# Reshaping a Minibinder on a CaMKII Association-Domain Protein

The target is a calcium/calmodulin-dependent protein kinase II association-domain protein from Planctomycetota. In CaMKII, this type of domain gathers the kinase subunits into a larger assembly. The binder is a 73-residue minibinder. Structures and outcomes alike are computed: each effect is a structure prediction model's judgement of the interface, and no experiment has confirmed it.

Target sequence: MPDSRNHETEIIELTRQLVESIVHSDWETYTQLCSEDLTAYEPEANGHLVKGMAFHKHYFDMQNASPYANATTTLSSPSVRMMGEKAAVIAYVRLTQRVGSDNKSTTSSTQETRVWQQIDDVWKHVHFHRT

Starting binder sequence: SEEAKRYVALMEKNLGKEIAPNTKVINAQLEGEDKFLVFFARRNPKTGKYKYSHKFLNQKEFRALLKEVLAAQ

This is the structural model for those sequences.
């Protein structure tokens, strides 16, 4: 059996791949990493639990219409808690740096908590909360 | 009910169509026996930024909205 440090590293890497798919509007990778019945709290949902993938498609479509393709993201201080061997929660601050057309950079931050669950031996993103 | 699930599935296949100027349905989900939660996005044409809203609808209201979405281009 792999030890818990291998699982924690795996969860961090999956989360990095997920966030990179968001930043680069890579819907195919995002959907491959997510469960079809993903649930989420997002600021745009007015405090309601969002269910499924459709709400998130709007966000990706909106980004594809944006003139700013370049962004750099960092998972700051990630903390992984394994809940047995087939479930994990990860929390971190997501830092996003963008360079605008005026050559000025901005840095934004969000607090994110994401839940991963192994379903049929594949890790799937099943829930998140973003502020 | 299976009928309600079919209506949600049909809406999901037709999301993103404008039902009014700069306004579209971006999500629909079943919340109970006769309760649908629908999310809308409205684009400000001057800034390109979106504002978001929601409504709870019963099945009659949801079917009416679905007809509007299906008629939209």
């Amino acid at each position: 059996m792999p030890d818990s440090r291998n699982h924690e590293t795996e969860i961090i890497e999956l989360t990095r791949q997920l966030v990179e798919s968001i930043v680069h509007s890579d819907w195919e990778t995002y959907t491959q990493l997510c469960s079809e019945d993903l649930t989420a709290y997002e600021p745009e949902a007015n405090g309601h639990l969002v269910k499924g993938m459709a709400f998130h498609k709007h966000y990706f479509d909106m980004q594809n219409a944006s003139p700013y393709a370049n962004a750099t993201t960092t998972l700051s201080s990630p903390s992984v808690r394994m809940m047995g061997e087939k479930a994990a929660v990860i929390a971190y601050v997501r830092l996003t740096q963008r360079v605008g057309s005026d050559n000025k950079s901005t840095t934004s931050s969000t607090q994110e908590t994401r839940v991963w669950q192994q379903i049929d031996d594949v890790w799937k993103h099943v829930h998140f909360h973003r502020t | 009910s299976e009928e309600a699930k079919r209506y949600v599935a049909l809406m999901e296949k037709n999301l993103g169509k404008e039902i009014a100027p700069n306004t579209k349905v971006i999500n629909a989900q079943l919340e109970g026996e006769d309760k649908f939660l629908v999310f809308f996005a409205r684009r400000n044409p001057k800034t390109g930024k979106y504002k978001y809203s929601h409504k709870f609808l019963n099945q009659k209201e949801f079917r009416a909205l679905l007809k509007e979405v299906l008629a939209a281009q």

The binder sits on two neighbouring parts of the target: a loop running from Glu44 to Lys51, and a helix that presents Phe55, His58 and Met62. The site is mixed, with greasy and aromatic side chains beside histidines, a lysine and exposed loop backbone. The binder meets it with three strands. In the starting model, Ile26, Asn27, Gln29 and Glu31 come from strand 1, Leu37 and Phe39 from strand 2, and Tyr50, Tyr52, His54 and Phe56 from strand 3.

Each mutant is compared with the best design so far and replaces it only if the modelled interaction gets stronger.

## K55R

This substitution swaps one positively charged side chain for another on binder strand 3. The modelled interaction stays about the same, so the starting design is kept. Neither Lys55 nor Arg55 holds a steady contact with the target, which probably explains why the exchange matters so little.

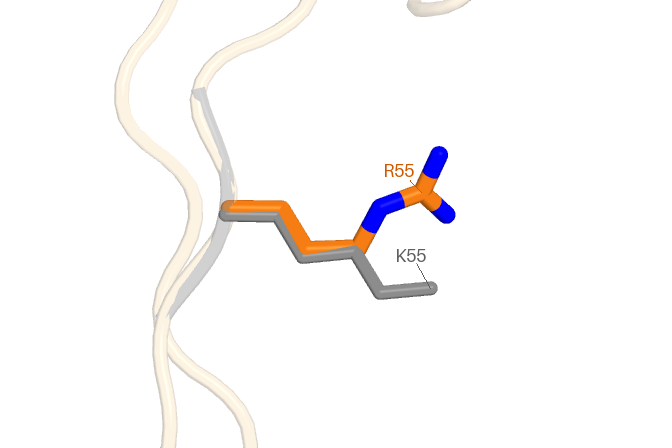
Close-up of K55R, with the old side chain in gray and the new one in orange; no target residue is close enough to be drawn. These views use one predicted model apiece and draw its polar contacts as dashes; the discussion ignores those that don't recur across predictions.

## N27F

On strand 1, binder Asn27 becomes phenylalanine. The modelled interaction gets far weaker, and the mutant is set aside. Asn27 rests against the target's Phe55, whereas the model finds no dependable placement for Phe27. The likely reason is size: the large ring may not fit where asparagine does.

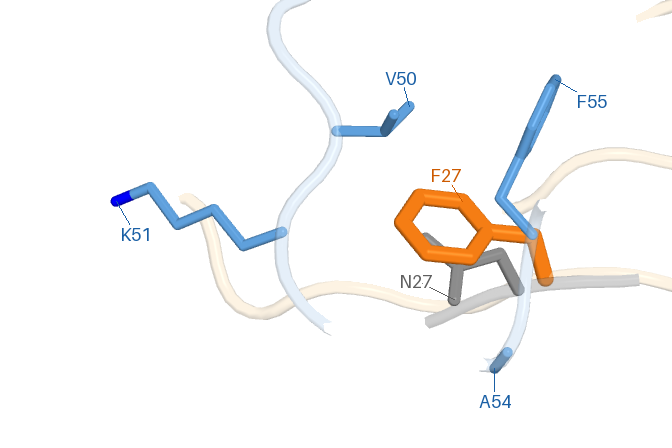
Close-up of N27F with target residues Val50, Lys51, Ala54 and Phe55.

## I26T

Next door on strand 1, binder Ile26 becomes threonine. This mutant also has a far weaker modelled interaction, and the starting design stands. Ile26 lies against target Phe55 and His58; with Thr26, no reliable arrangement emerges. Threonine is smaller and more polar, so it probably offers less greasy surface to these two rings.

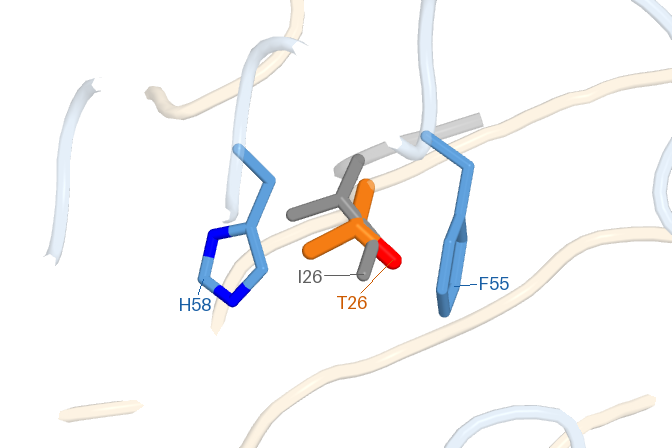
Close-up of I26T with target residues Phe55 and His58.

## N27A

Position 27 on the binder is revisited, this time with alanine. The modelled interaction gets stronger, and N27A is carried forward as the best design so far. Ala27 keeps the contact with target Phe55 and adds one with Ala54, although binder Gln29 loses its contact with Val50. A small, nonpolar side chain seems to suit this tight, greasy spot, which also fits the poor result with bulky phenylalanine.

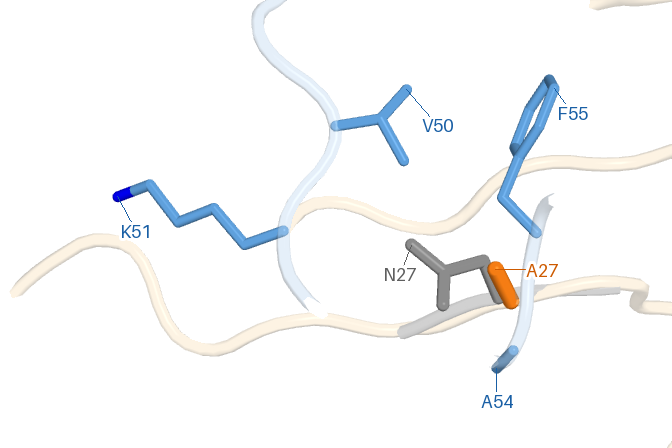
Close-up of N27A with target residues Val50, Lys51, Ala54 and Phe55.

## Y52H and H54N

Two strand 3 substitutions arrive together: binder Tyr52 becomes histidine and His54 becomes asparagine. The pair makes the modelled interaction stronger, and both are kept.

Tyr52 touches target Glu44 and His58 and hydrogen-bonds to His58. His52 retains that hydrogen bond and now reaches Tyr59 and Met62. His54 hydrogen-bonds to Asn46 and His48, while Asn54 keeps only the bond to His48. Elsewhere, Ile26 loses Phe55 and Phe39 loses Val50. The gain may come from the new contacts on the helix, but no mutant separates the two substitutions, so neither can claim the credit.

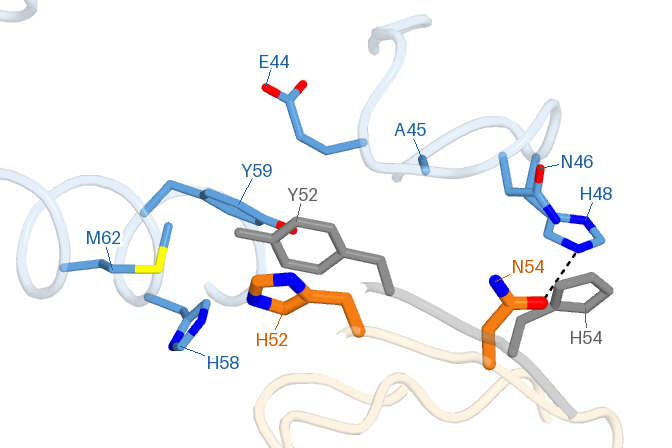
Close-up of Y52H and H54N with target residues Glu44, Ala45, Asn46, His48, His58, Tyr59 and Met62.

## Q29R

Binder Gln29, in the middle of strand 1, becomes arginine. The modelled interaction gets far weaker, and the best design so far is unchanged. The glutamine side chain hydrogen-bonds to the target backbone at Leu49 and Lys51 and lies along Lys51. Arg29 has no trustworthy placement. Its positive charge next to Lys51 is a plausible source of trouble.

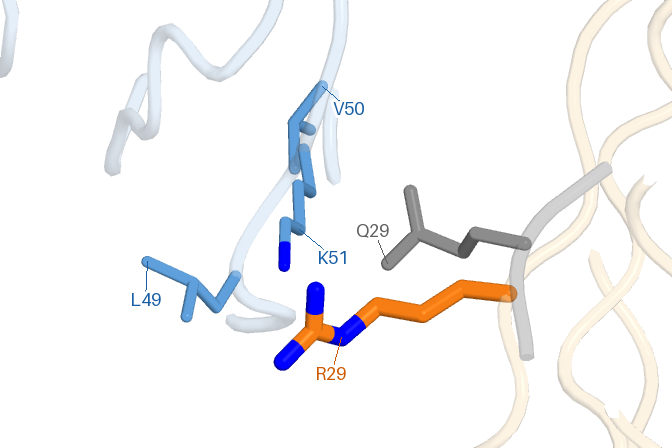
Close-up of Q29R with target residues Leu49, Val50 and Lys51.

## Y50L

On strand 3, binder Tyr50 becomes leucine. The modelled interaction is about the same, so Tyr50 stays. Tyr50 touches target His58 and Met62; Leu50 keeps only Met62, while Gln29 regains Val50. Leucine is still greasy enough to sit against methionine, which may be why the loss of the ring costs so little.

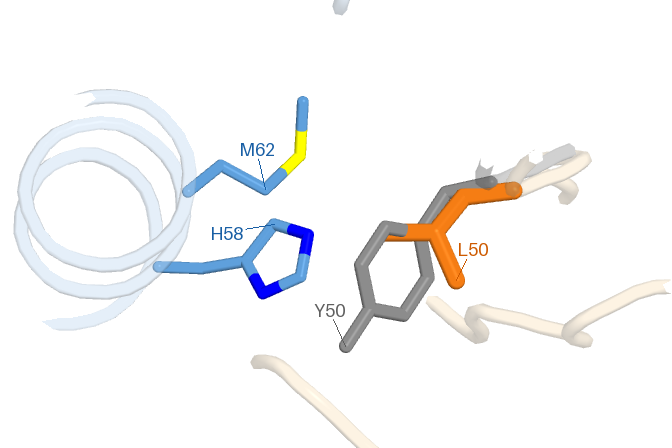
Close-up of Y50L with target residues His58 and Met62.

## I26S

Binder position 26 now receives serine. The modelled interaction gets far weaker, and Ile26 is retained. In the best design so far, Ile26 lies against target His58, but the model cannot settle the Ser26 mutant on the site. As with threonine, the shift to a smaller, more polar side chain is the probable cause.

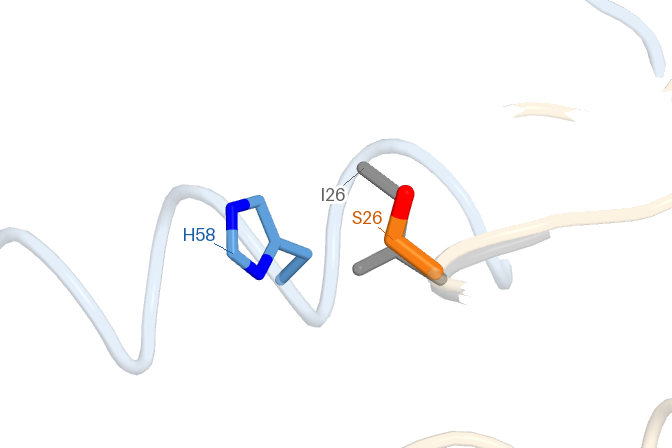
Close-up of I26S with target residue His58, the mutant laid onto the earlier design's pose.

## A41N

On strand 2, binder Ala41 becomes asparagine. The result is a far weaker modelled interaction, and the substitution is dropped. Ala41 only grazes target His58. Asn41 touches it fully and forms a hydrogen bond, yet binder Tyr50 loses its own contact with His58. The larger asparagine may displace its neighbour, though this hardly seems enough to account for so large a drop.

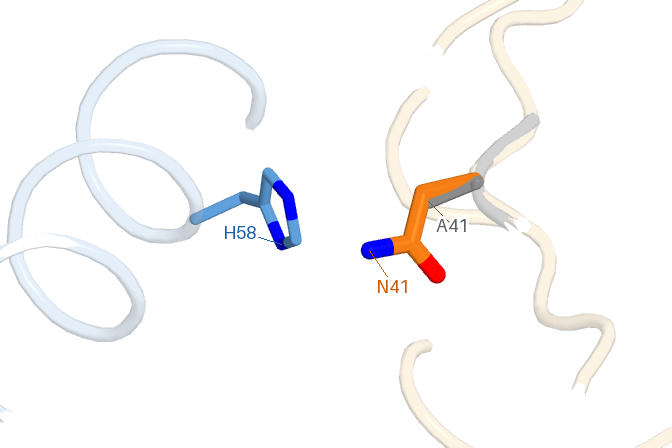
Close-up of A41N with target residue His58.

## Q29M

Binder Gln29 is replaced by methionine, similar in length but without the amide. The modelled interaction gets far weaker, and Gln29 remains. Met29 touches target Val50 but gives up both hydrogen bonds to the backbone of Leu49 and Lys51. Phe39 gains His48, while Ala27 loses Ala54. The missing hydrogen bonds are the likeliest explanation, since methionine's side chain cannot replace them.

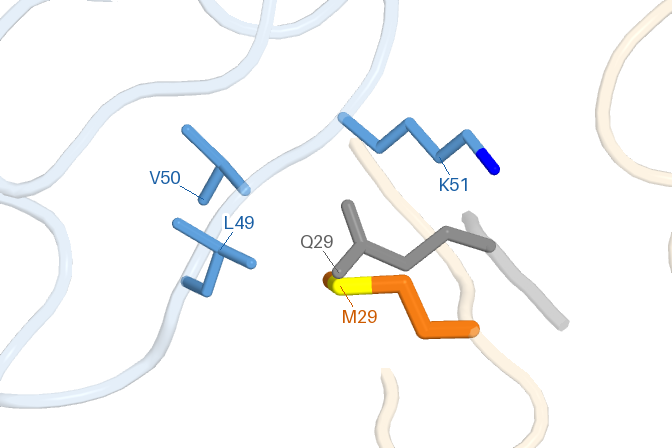
Close-up of Q29M with target residues Leu49, Val50 and Lys51.

## Q29I

The same binder position is tried with isoleucine. Again the modelled interaction becomes far weaker, and the mutant is not adopted. Ile29 finds target Val50 but loses the backbone hydrogen bonds. Ala27 also loses Ala54, and the salt bridge between binder Glu31 and target Lys51 disappears. A greasy side chain here appears unable to make up for the lost polar contacts.

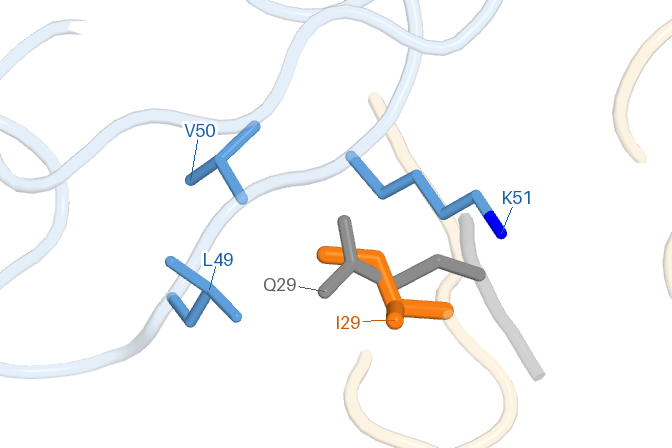
Close-up of Q29I with target residues Leu49, Val50 and Lys51.

## F56L

Near the end of strand 3, binder Phe56 becomes leucine. The modelled interaction gets far weaker, and Phe56 is kept. Phe56 lies against target His48, whereas Leu56 has no steady contact with the target. Leucine is smaller and lacks the aromatic ring, so it probably cannot cover the histidine in the same way.

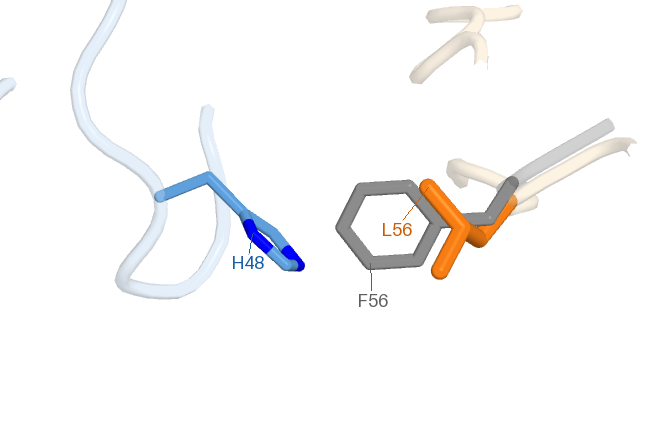
Close-up of F56L with target residue His48.

## L37E

On strand 2, binder Leu37 becomes glutamate. The modelled interaction gets far weaker, so leucine stays. Glu37 still touches target His48 and even gains a hydrogen bond to it, but binder Phe39 loses Ala45. The cost of placing a charge in a largely greasy patch may outweigh the new bond.

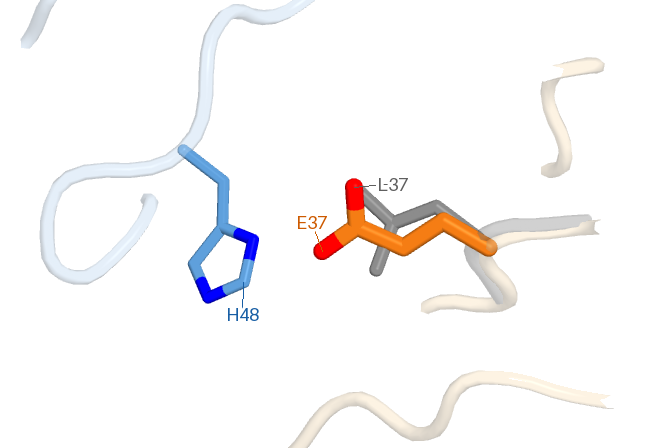
Close-up of L37E with target residue His48.

## L30M

Binder Leu30, on strand 1, becomes methionine. The modelled interaction is essentially unchanged, and the best design so far stays in place. Leu30 scarcely meets target Lys51. In the mutant, the backbone of residue 30 hydrogen-bonds to Lys51, and Gln29 gains Val50. Since the side chain itself does little at the interface, a swap between two greasy residues is plausibly neutral.

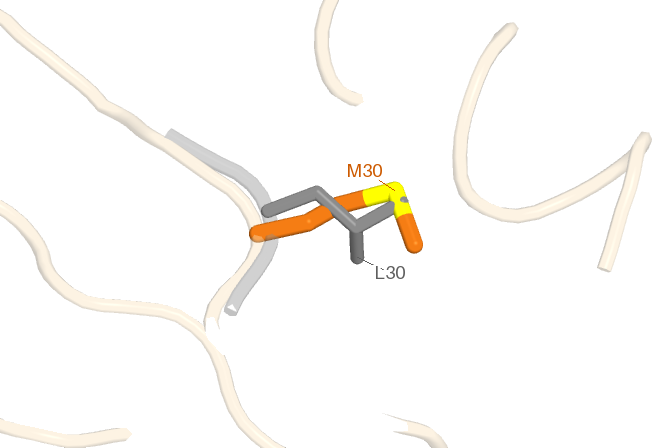
Close-up of L30M; no target residue is close enough to be drawn.

## K24D

At the start of strand 1, binder Lys24 becomes aspartate, reversing the charge. The modelled interaction gets weaker, though not as drastically as in many other mutants, and Lys24 is kept. Its marginal contact with target His58 disappears, while Ile26 gains Phe55 and Phe39 gains His48. These contacts do not explain the decline.

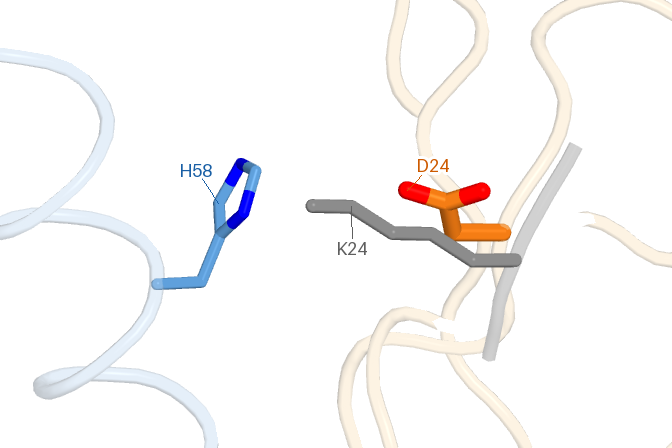
Close-up of K24D with target residue His58.

## E12L

This substitution lies outside the strands: Glu12, on binder helix 1, becomes leucine. The modelled interaction gets stronger, and E12L joins the best design so far. Glu12 has no steady contact with the target, and Leu12 just reaches Ala54. A greasy side chain may suit that alanine better than a charged one, but so faint a contact explains the gain only tentatively.

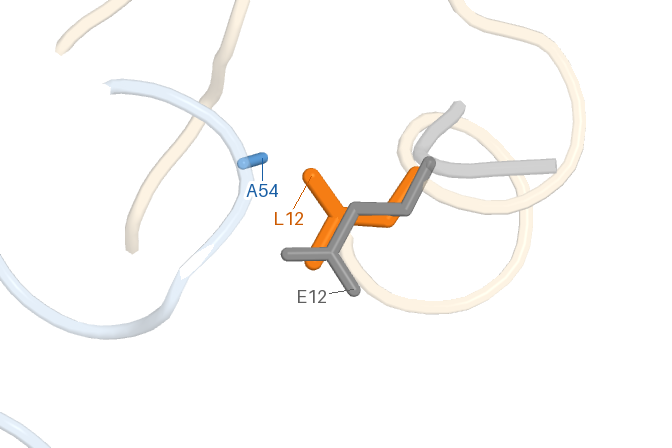
Close-up of E12L with target residue Ala54.

## I26E and F39W

Two substitutions are made together: binder Ile26 on strand 1 becomes glutamate, and Phe39 on strand 2 becomes tryptophan. The modelled interaction gets far weaker, and neither is kept. Ile26 touches target His58, and Phe39 touches Ala45 and Phe55; the model places neither replacement reliably. A charge at position 26 is a likely problem, given the failures of threonine and serine, but the effect of Trp39 alone remains unknown.

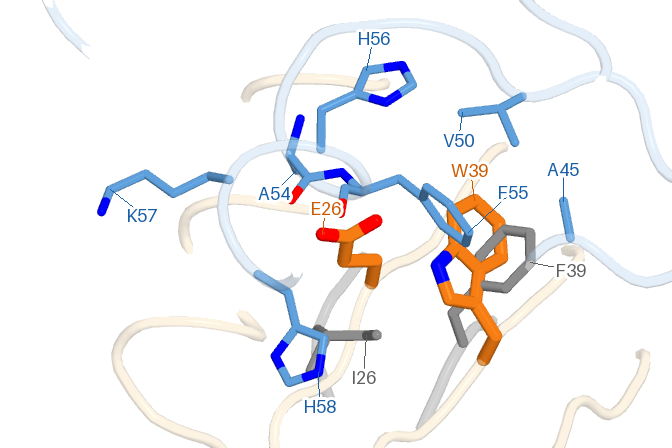
Close-up of I26E and F39W with target residues Val50, Ala54, Phe55, His56, Lys57, His58 and Ala45, the mutant laid onto the earlier design's pose.

## The best design overall

The best design is the one reached with E12L. It carries N27A, Y52H, H54N and E12L, and its modelled interaction is far stronger than that of the starting design.

Final binder sequence: SEEAKRYVALMLKNLGKEIAPNTKVIAAQLEGEDKFLVFFARRNPKTGKYKHSNKFLNQKEFRALLKEVLAAQ

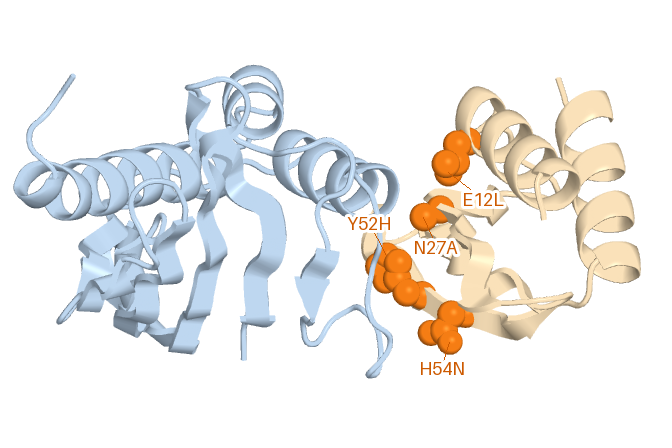
The whole final complex, with the target in pale blue, the binder in pale orange and the side chains that differ from the start as orange spheres.

## What this target wants from a binder

The predictions favor a greasy strand 1 edge against the target helix. Position 26 calls for isoleucine near His58, and the more polar threonine and serine both fail there. Position 27 calls for something small, such as alanine, against Ala54 and Phe55; phenylalanine is predicted to be far worse.

Against the loop, position 29 needs a side chain that can hydrogen-bond to the backbone of Leu49 and Lys51. Glutamine does this, while arginine, methionine and isoleucine all fall far short. Glu31 complements it with a salt bridge to Lys51, though position 31 is never varied directly.

His48 favors leucine at position 37 and phenylalanine at position 56. Extra polar contacts are no guarantee of a gain, as L37E and A41N show. Phe39 bridges Ala45 and Phe55, but its replacement is tested only alongside I26E, so its own importance is unsettled.

Position 50 accepts tyrosine or leucine beside Met62. Histidine at 52 and asparagine at 54 are favored as a pair, with their separate shares unknown. Leucine at 12 is favored for less obvious reasons, and positions 30 and 55 tolerate the similar residues tried. Above all, the predictions advise against bulk at position 27, polar replacements at 26, and the loss of glutamine's hydrogen bonds at 29.